Q: How can a helical binder grip a site made largely of loops, where aromatic rings sit among acidic side chains and exposed backbone? The target is a DUF3630 family protein from Pseudomonadota, and the design is an 87-residue minibinder.

Target: MNQEVPALTKSIDESGRVLYHYWADQTWDGFDSLVKYLEKHWDGVPIEEVDEVYSRRWVLRFNAISIAICHDGLKGTYFVRDDGKSDQTLLESIEADLLRRLP

Starting binder: SAAEKAKAILAKLRKNVAFLAKLVEDNAPISVAEFDEIRKAIMLEAMEGLEEMAAKGQKLSKESKKKFRKFFQDLEYLHKEWRELNQ

The predicted pose of the binder on its target:
């Protein structure tokens, strides 16, 4: 079944956090592109950068909001609010902008 | 030894990556979803081997980490290439 996967989808993890799954480019370089987009268009500032053998976890700061961008070959790439708070206004705005930009 | 275990896992990973690359080269008649399941199975097997080593306190050399990372990335790029060819 060769259906096109949506560029961005949402799920809820075990702790109740909303995960924004990024399907546009699931490679290591695709992760870099997502981070660059967040830095350029949303003024995110990296405050953590962890690259492992088969996974990556970077945290970007947006004023008072922290977003983790995570990658591994099984789960793909996703981003999530990483400061224990539940307001999704920024992430929903990013989601809307990404959906406009991606085919 | 840790070095021998890492070498064995790496050799199998290398062989499995080559198999997947052959599928792309041959434009094998499998779906994008089927290709992705094979890719995930290959990755999971290698990850489980590495996790078993870690559970025993066995560590990878910097050189081995670099080789593993390369092959894990190769799996991702082969999947991307497959999707692009089958759009």
């Amino acid at each position: 079944m060769n259906q096109e996967v949506p560029a961005l989808t949402k799920s809820i993890d075990e702790s109740g956090r909303v995960l924004y799954h990024y399907w546009a480019d699931q490679t290591w370089d695709g992760f870099d592109s997502l981070v660059k987009y967040l830095e350029k268009h949303w003024d995110g500032v990296p405050i953590e950068e962890v690259d492992e053998v088969y996974s990556r976890r970077w945290v970007l700061r947006f004023n008072a909001i922290s977003i983790a961008i995570c990658h591994d070959g099984l789960k793909g790439t996703y981003f999530v609010r990483d400061d224990g708070k539940s307001d999704q206004t920024l992430l929903e705005s990013i989601e809307a902008d990404l959906l406009r930009r991606l085919p | 030894s840790a070095a021998e275990k890492a070498k064995a896992i790496l050799a199998k990973l290398r062989k499995n990556v080559a198999f997947l690359a052959k599928l792309v080269e041959d434009n094998a008649p499998i779906s994008v979803a089927e290709f992705d399941e094979i890719r995930k199975a290959i990755m999971l097997e290698a990850m489980e081997g590495l996790e078993e080593m870690a559970a025993k306190g066995q560590k990878l050399s910097k050189e081995s980490k670099k080789k593993f990372r390369k092959f894990f990335q190769d799996l991702e790029y082969l999947h991307k290439e497959w999707r692009e060819l089958n759009q």

A: It has to cover nonpolar surface while satisfying the polar groups it buries. All structures and outcomes here are computed predictions, not measurements. Each trial mutates the incumbent, the best binder so far, and is compared with it.

Q: In binder helix 2, Met43 rests against target Tyr54 and Gly73. Does p.Met43Gly leave predicted binding better or worse?

A: Worse. Gly43 has no steady target contact. Removing the side chain probably costs packing, and glycine may also loosen the helix.

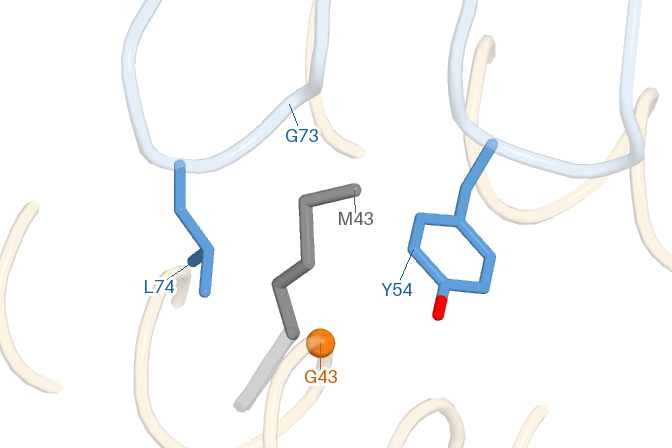
Binder p.Met43Gly near target Tyr54, Gly73 and Leu74, with the old side chain gray, the new residue orange and target residues blue. In every panel, a dashed line is a polar contact in that particular model; the text counts only contacts that most of the models share.

Q: Suppose p.Arg39Gln, p.Leu50Ile, p.Gln73Arg and p.Glu76Trp are present. Binder Arg39 hydrogen-bonds to target Gly73's backbone, while Leu50 and Gln73 touch target Tyr54 and Trp28, respectively. Binder Glu76, in helix 3, touches target Thr27 and bonds to His71 and Trp28's backbone. Is this a poorer binder?

A: Yes, a far poorer one in the prediction. Binder Trp76 keeps the His71 bond and finds new packing, but the backbone bonds from positions 39 and 76 disappear. Those losses may matter, though no mutation is isolated.

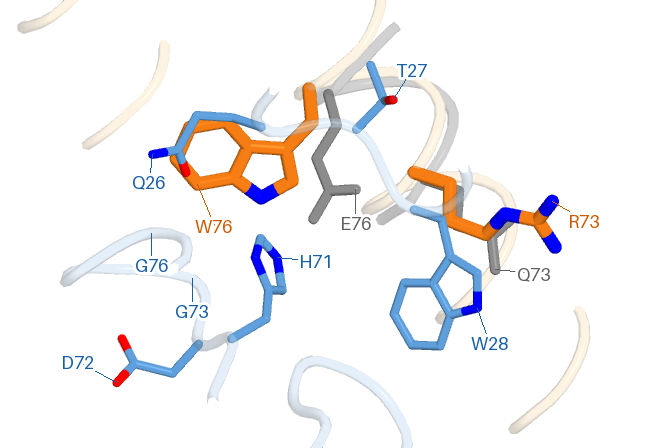
Binder p.Glu76Trp and p.Gln73Arg near target Gln26, Trp28 and His71.

Q: Binder Tyr77 touches target Thr27 and hydrogen-bonds to Asp29, while binder Gln73 meets target Trp28. Are p.Gln73Glu and p.Tyr77Lys worth adopting together?

A: No, predicted binding declines sharply. The binder cannot be placed reliably, so new contacts and the cause remain unknown.

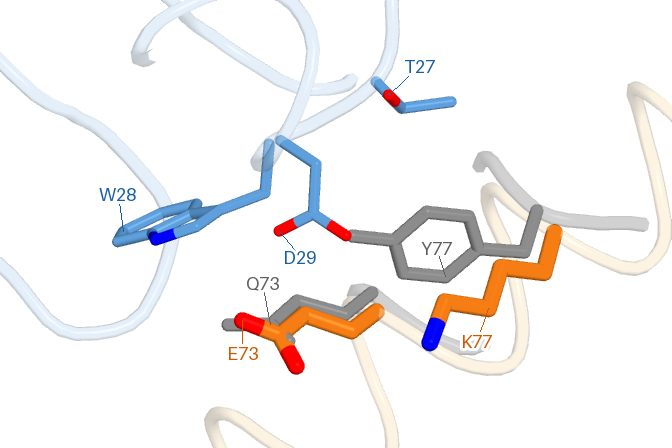
Binder p.Tyr77Lys and p.Gln73Glu near target Thr27, Trp28 and Asp29.

Q: Binder Met43 touches target Tyr54 and Gly73; binder Glu76 engages target Thr27, Trp28 and His71. True or false: p.Met43His with p.Glu76Asp changes binding very little.

A: False; predicted binding improves, and both carry forward. His43 meets target Gly73 and Leu74, while Asp76 retains target Thr27 and the His71 bond. The shorter acid or the ring may fit better, but the gain is hard to explain, since binder Tyr77 also loses target Asp29.

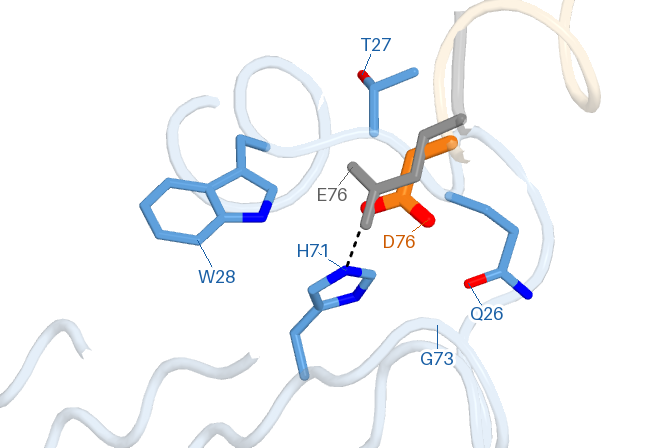
Binder p.Glu76Asp near target Thr27, Trp28 and His71.

Q: Besides those His43 and Asp76 contacts, binder Met47 touches target Tyr54 and Leu74, and Gln73 touches target Trp28. Is binding better or worse with p.His43Asp, p.Met47Gln, p.Gln73Lys and p.Asp76Pro?

A: Better, as modelled, and all four join the incumbent. Asp43, Gln47, Lys73 and Pro76 contact target Gly73, Tyr54, Trp28 and Thr27, respectively. Lysine can suit an aromatic face, and proline offers compact nonpolar surface despite straining helices, but no single mutation can take the credit.

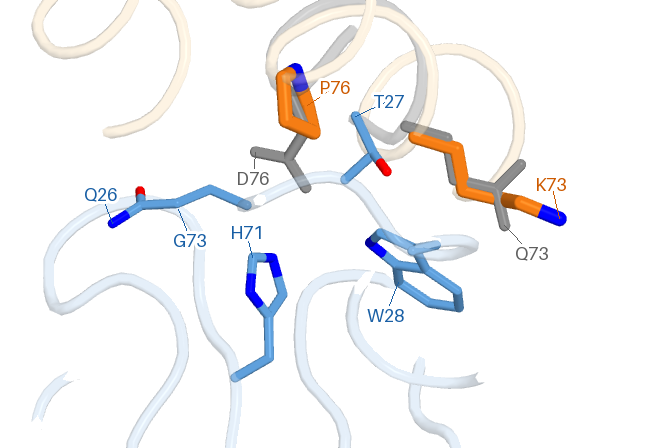
Binder p.Asp76Pro and p.Gln73Lys near target Thr27, Trp28 and His71.

Q: Arg83 in binder helix 3 only grazes target Trp23. Suppose p.Arg83Tyr is present. Does binding suffer?

A: Yes, predicted binding is far poorer. Tyr83 finds no steady partner, and the binder shifts, gaining contacts with target Leu74 but losing the hydrogen bond from its Glu51 to target Tyr54. Arginine's charge may help orient it against this acidic site.

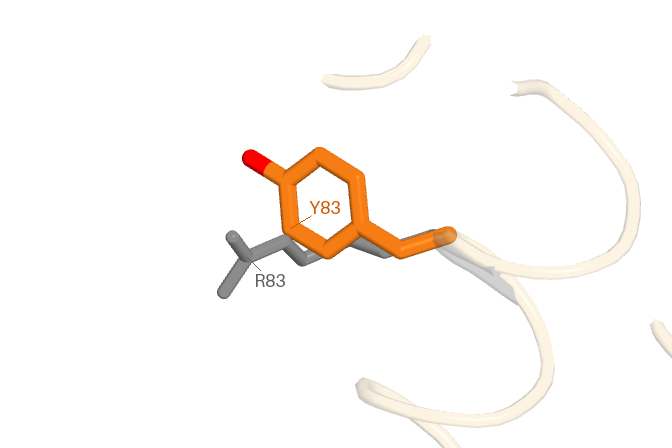
Binder p.Arg83Tyr, with the earlier binder overlaid on the variant's pose.

Q: Binder Gln47 touches target Tyr54, and Tyr77 touches target Thr27. Binder Arg69 meets target Trp28 and Glu52, while Leu78 has no steady partner. Would p.Gln47Met, p.Arg69Lys, p.Tyr77Asn and p.Leu78His be worth keeping?

A: No, computed binding falls steeply. No dependable arrangement emerges, so contacts cannot identify the cause.

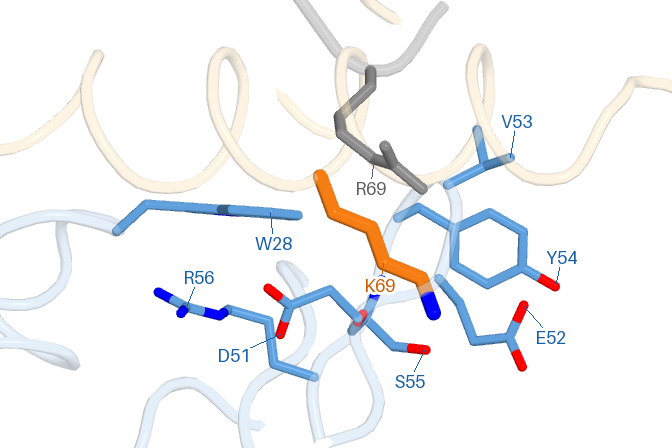
Binder p.Arg69Lys overlaid on the earlier pose, near target Trp28, Glu52 and Val53.

Q: In binder helix 2, Lys40 brushes target Gly73 and Leu74, and Leu50 lies against target Tyr54. True or false: p.Lys40Tyr with p.Leu50Lys makes little difference.

A: False; predicted binding deteriorates greatly, with no trustworthy placement. A charge replacing leucine beside the ring may be costly, though Tyr40 could also be responsible.

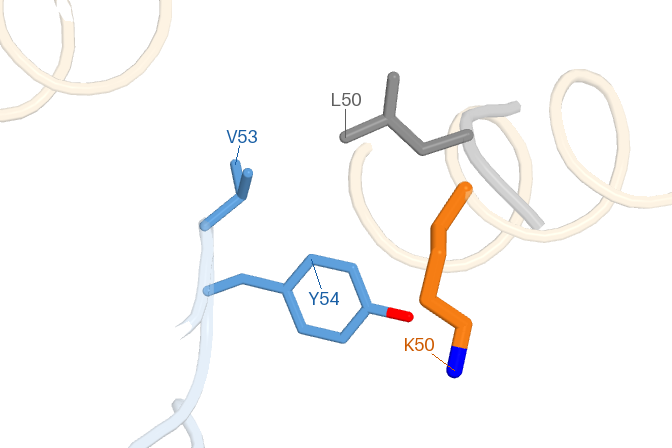
Binder p.Leu50Lys overlaid on the earlier pose, near target Val53 and Tyr54.

Q: Binder Gln47 sits against target Tyr54. Is p.Gln47Met alone better or worse?

A: Far worse in the prediction, and the binder's position becomes uncertain. Methionine packs here in the starting design, so the preference for glutamine probably depends on the mutations adopted since.

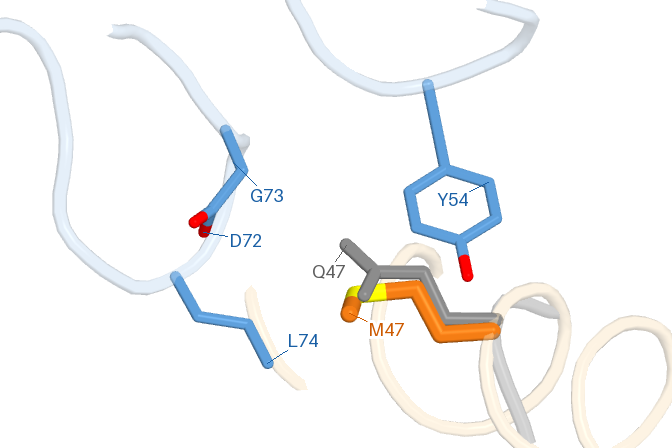
Binder p.Gln47Met overlaid on the earlier pose, near target Tyr54 and Leu74.

Q: Suppose p.Arg83Trp replaces the arginine skimming target Trp23. Is the binder poorer?

A: Yes, far poorer as computed. It docks differently, and Trp83 makes no lasting contact. Both aromatic replacements remove a positive charge, which fits an electrostatic role without proving one.

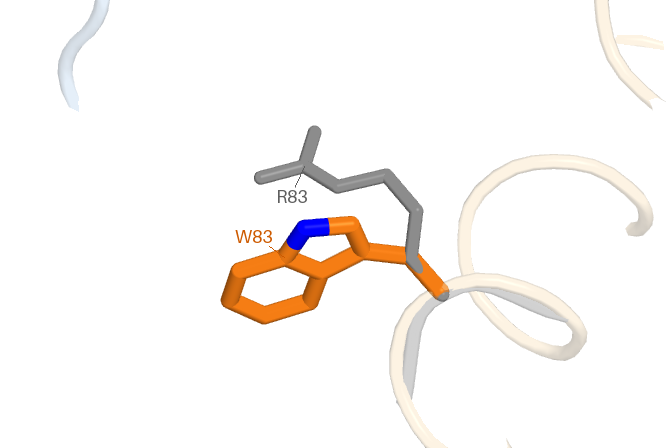
Binder p.Arg83Trp, with the earlier binder overlaid on the variant's pose.

Q: Binder Gln47, Lys65 and Lys73 touch target Tyr54, Val53 and Trp28, respectively; Lys80 forms a salt bridge with target Asp25. Are p.Gln47Phe, p.Lys65Leu, p.Lys73Ile and p.Lys80Asn worth adopting?

A: No, expected binding drops greatly, leaving no credible complex. Removing three positive charges near an acidic surface is a plausible cause, but so is replacing Gln47.

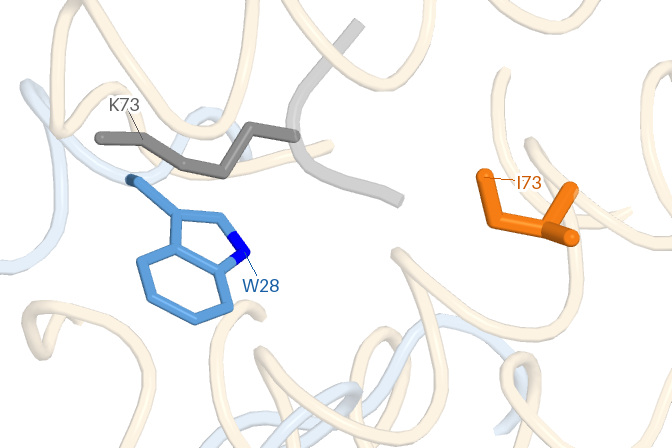
Binder p.Lys73Ile overlaid on the earlier pose, near target Trp28.

Q: Binder Pro76 rests on target Thr27. True or false: p.Pro76Tyr changes binding very little.

A: False; modelled binding deteriorates severely, with no reliable docking. The ring may be too bulky for this loop, or the fit may depend on how proline shapes the helix.

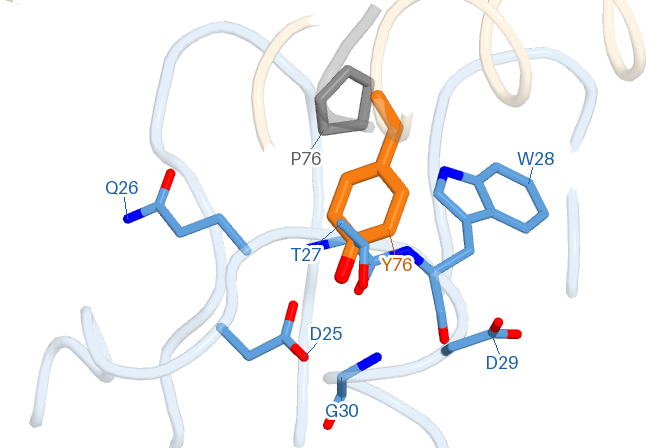
Binder p.Pro76Tyr overlaid on the earlier pose, near target Gln26, Thr27 and Trp28.

Q: Binder Tyr77 also contacts target Thr27. Tell me whether p.Tyr77Asn leaves binding better or worse.

A: Better, by prediction, and it enters the incumbent. Asn77 only brushes Thr27, while binder Glu51 gains packing against target Tyr54. With tyrosine's bonds to target Asp29 already gone, a smaller residue may let the binder settle more comfortably.

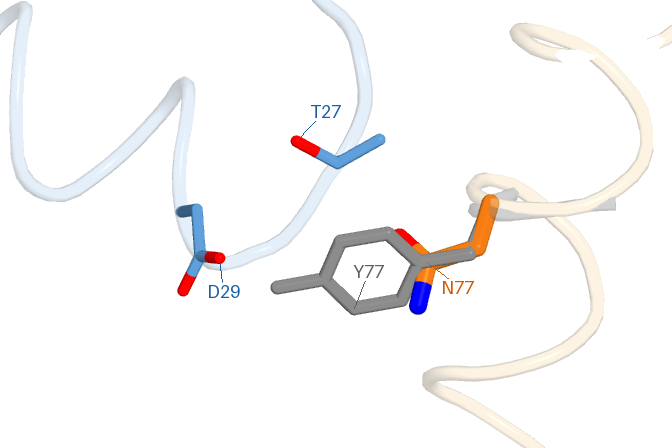
Binder p.Tyr77Asn near target Thr27 and Asp29.

Q: In helix 3, binder Arg69 lies against target Trp28 and hydrogen-bonds to Glu52's backbone. Would p.Arg69Lys make a poorer binder?

A: No, predicted binding is about as good, and the incumbent stays. Lys69 keeps the Trp28 contact without the bond, suggesting that a long, positive side chain suffices.

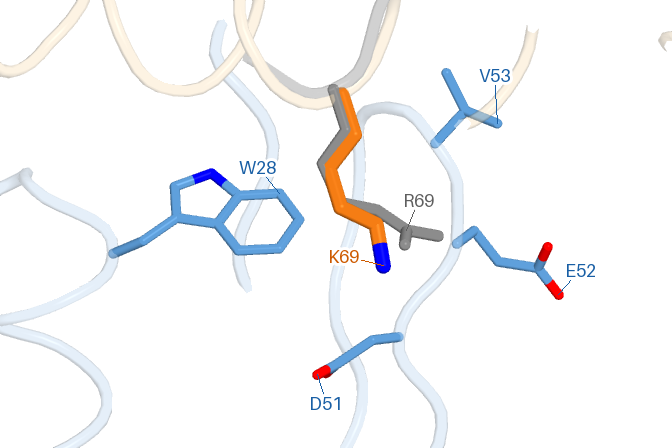
Binder p.Arg69Lys near target Trp28, Asp51, Glu52 and Val53.

Q: Binder Gln47 now touches target Tyr54 and Leu74, and Pro76 still meets target Thr27. Is p.Gln47Lys with p.Pro76Asp worth keeping?

A: No, computed binding declines sharply, and contacts cannot be assigned with confidence. Asp76 appears in an earlier incumbent, so any harm from it presumably depends on context.

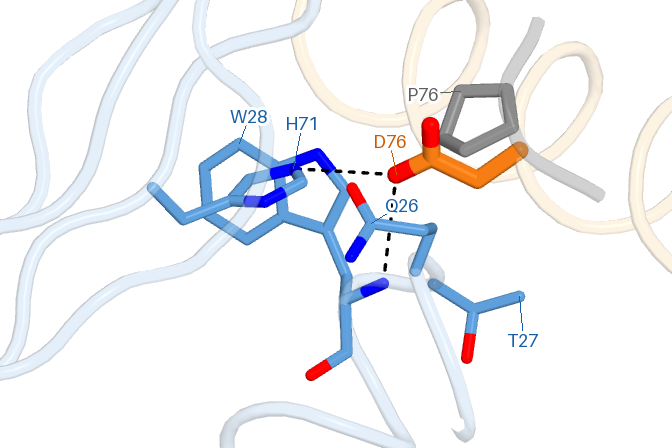
Binder p.Pro76Asp near target Gln26, Thr27, Trp28 and His71.

Q: Now p.Gln47Lys, at that same contact, comes with p.His79Phe, where the helix 3 histidine grazes target Gln26. True or false: binding hardly changes.

A: False; predicted binding deteriorates. Lys47 keeps target Tyr54 but loses Leu74, binder Glu51 loses its packing on Tyr54, and Phe79 remains peripheral. That points tentatively to position 47.

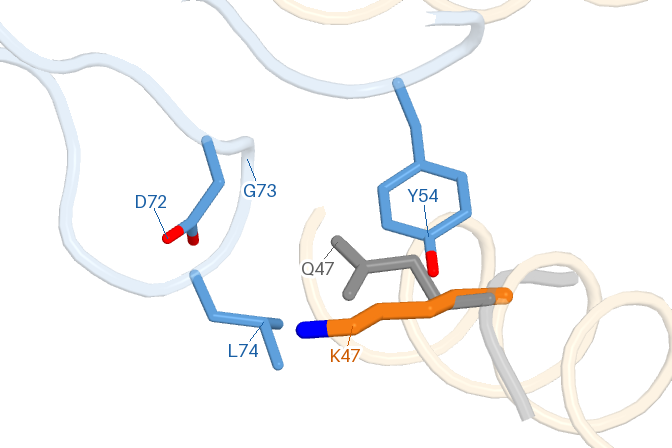
Binder p.Gln47Lys near target Tyr54, Gly73 and Leu74.

Q: Does p.His79Leu, at that light contact with target Gln26, leave binding better or worse?

A: Neither; predicted binding looks about equal, so His79 stays. Leu79 also just skims Gln26, probably too lightly to matter.

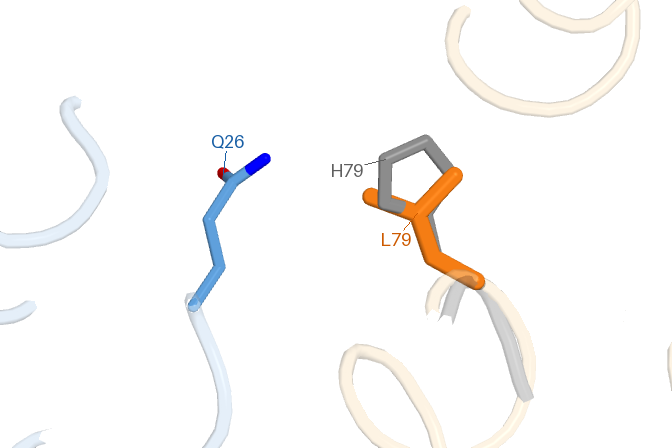
Binder p.His79Leu near target Gln26.

Q: Which design comes out best overall?

A: The one carrying p.Met43Asp, p.Met47Gln, p.Gln73Lys, p.Glu76Pro and p.Tyr77Asn. It is predicted to bind far better than the start, with a confidently modelled interface.

Final binder: SAAEKAKAILAKLRKNVAFLAKLVEDNAPISVAEFDEIRKAIDLEAQEGLEEMAAKGQKLSKESKKKFRKFFKDLPNLHKEWRELNQ

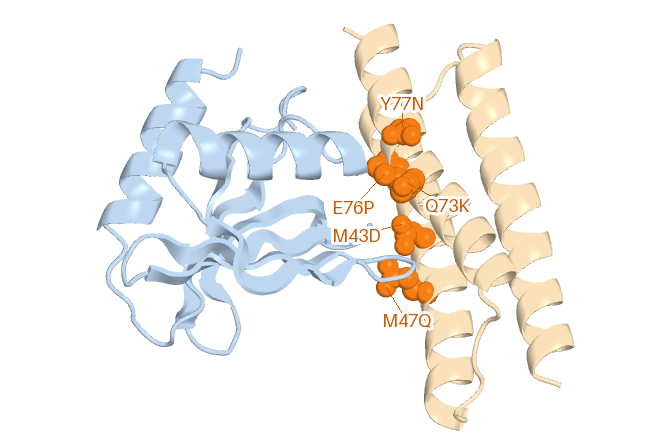
The final complex, with the target pale blue, the binder pale orange and side chains differing from the start as orange spheres.

Q: What does this target want from a binder?

A: The predictions favor nonpolar cover for target Val53, Tyr54 and Leu74, supplied by binder Leu44, Leu50, Phe68 and Phe72, with Gln47 and Lys65 alongside. Binder Glu51 hydrogen-bonds to target Tyr54, while binder Arg39 bonds to the backbone of target Gly73, where binder Asp43 also packs.

Along helix 3, they favor long, positive side chains: arginine or lysine at 69 and lysine at 73 against target Trp28, and Lys80 paired with target Asp25. Compact Pro76 and Asn77 suit the surface at target Thr27. Several of these preferences rest on contacts or grouped mutations alone.

They disfavor glycine at binder position 43, tyrosine at 76, aromatic replacements for Arg83 and, in the later background, methionine at 47. Extra hydrophobic bulk is no dependable gain here, and a residue that fits one version of the binder may not fit another.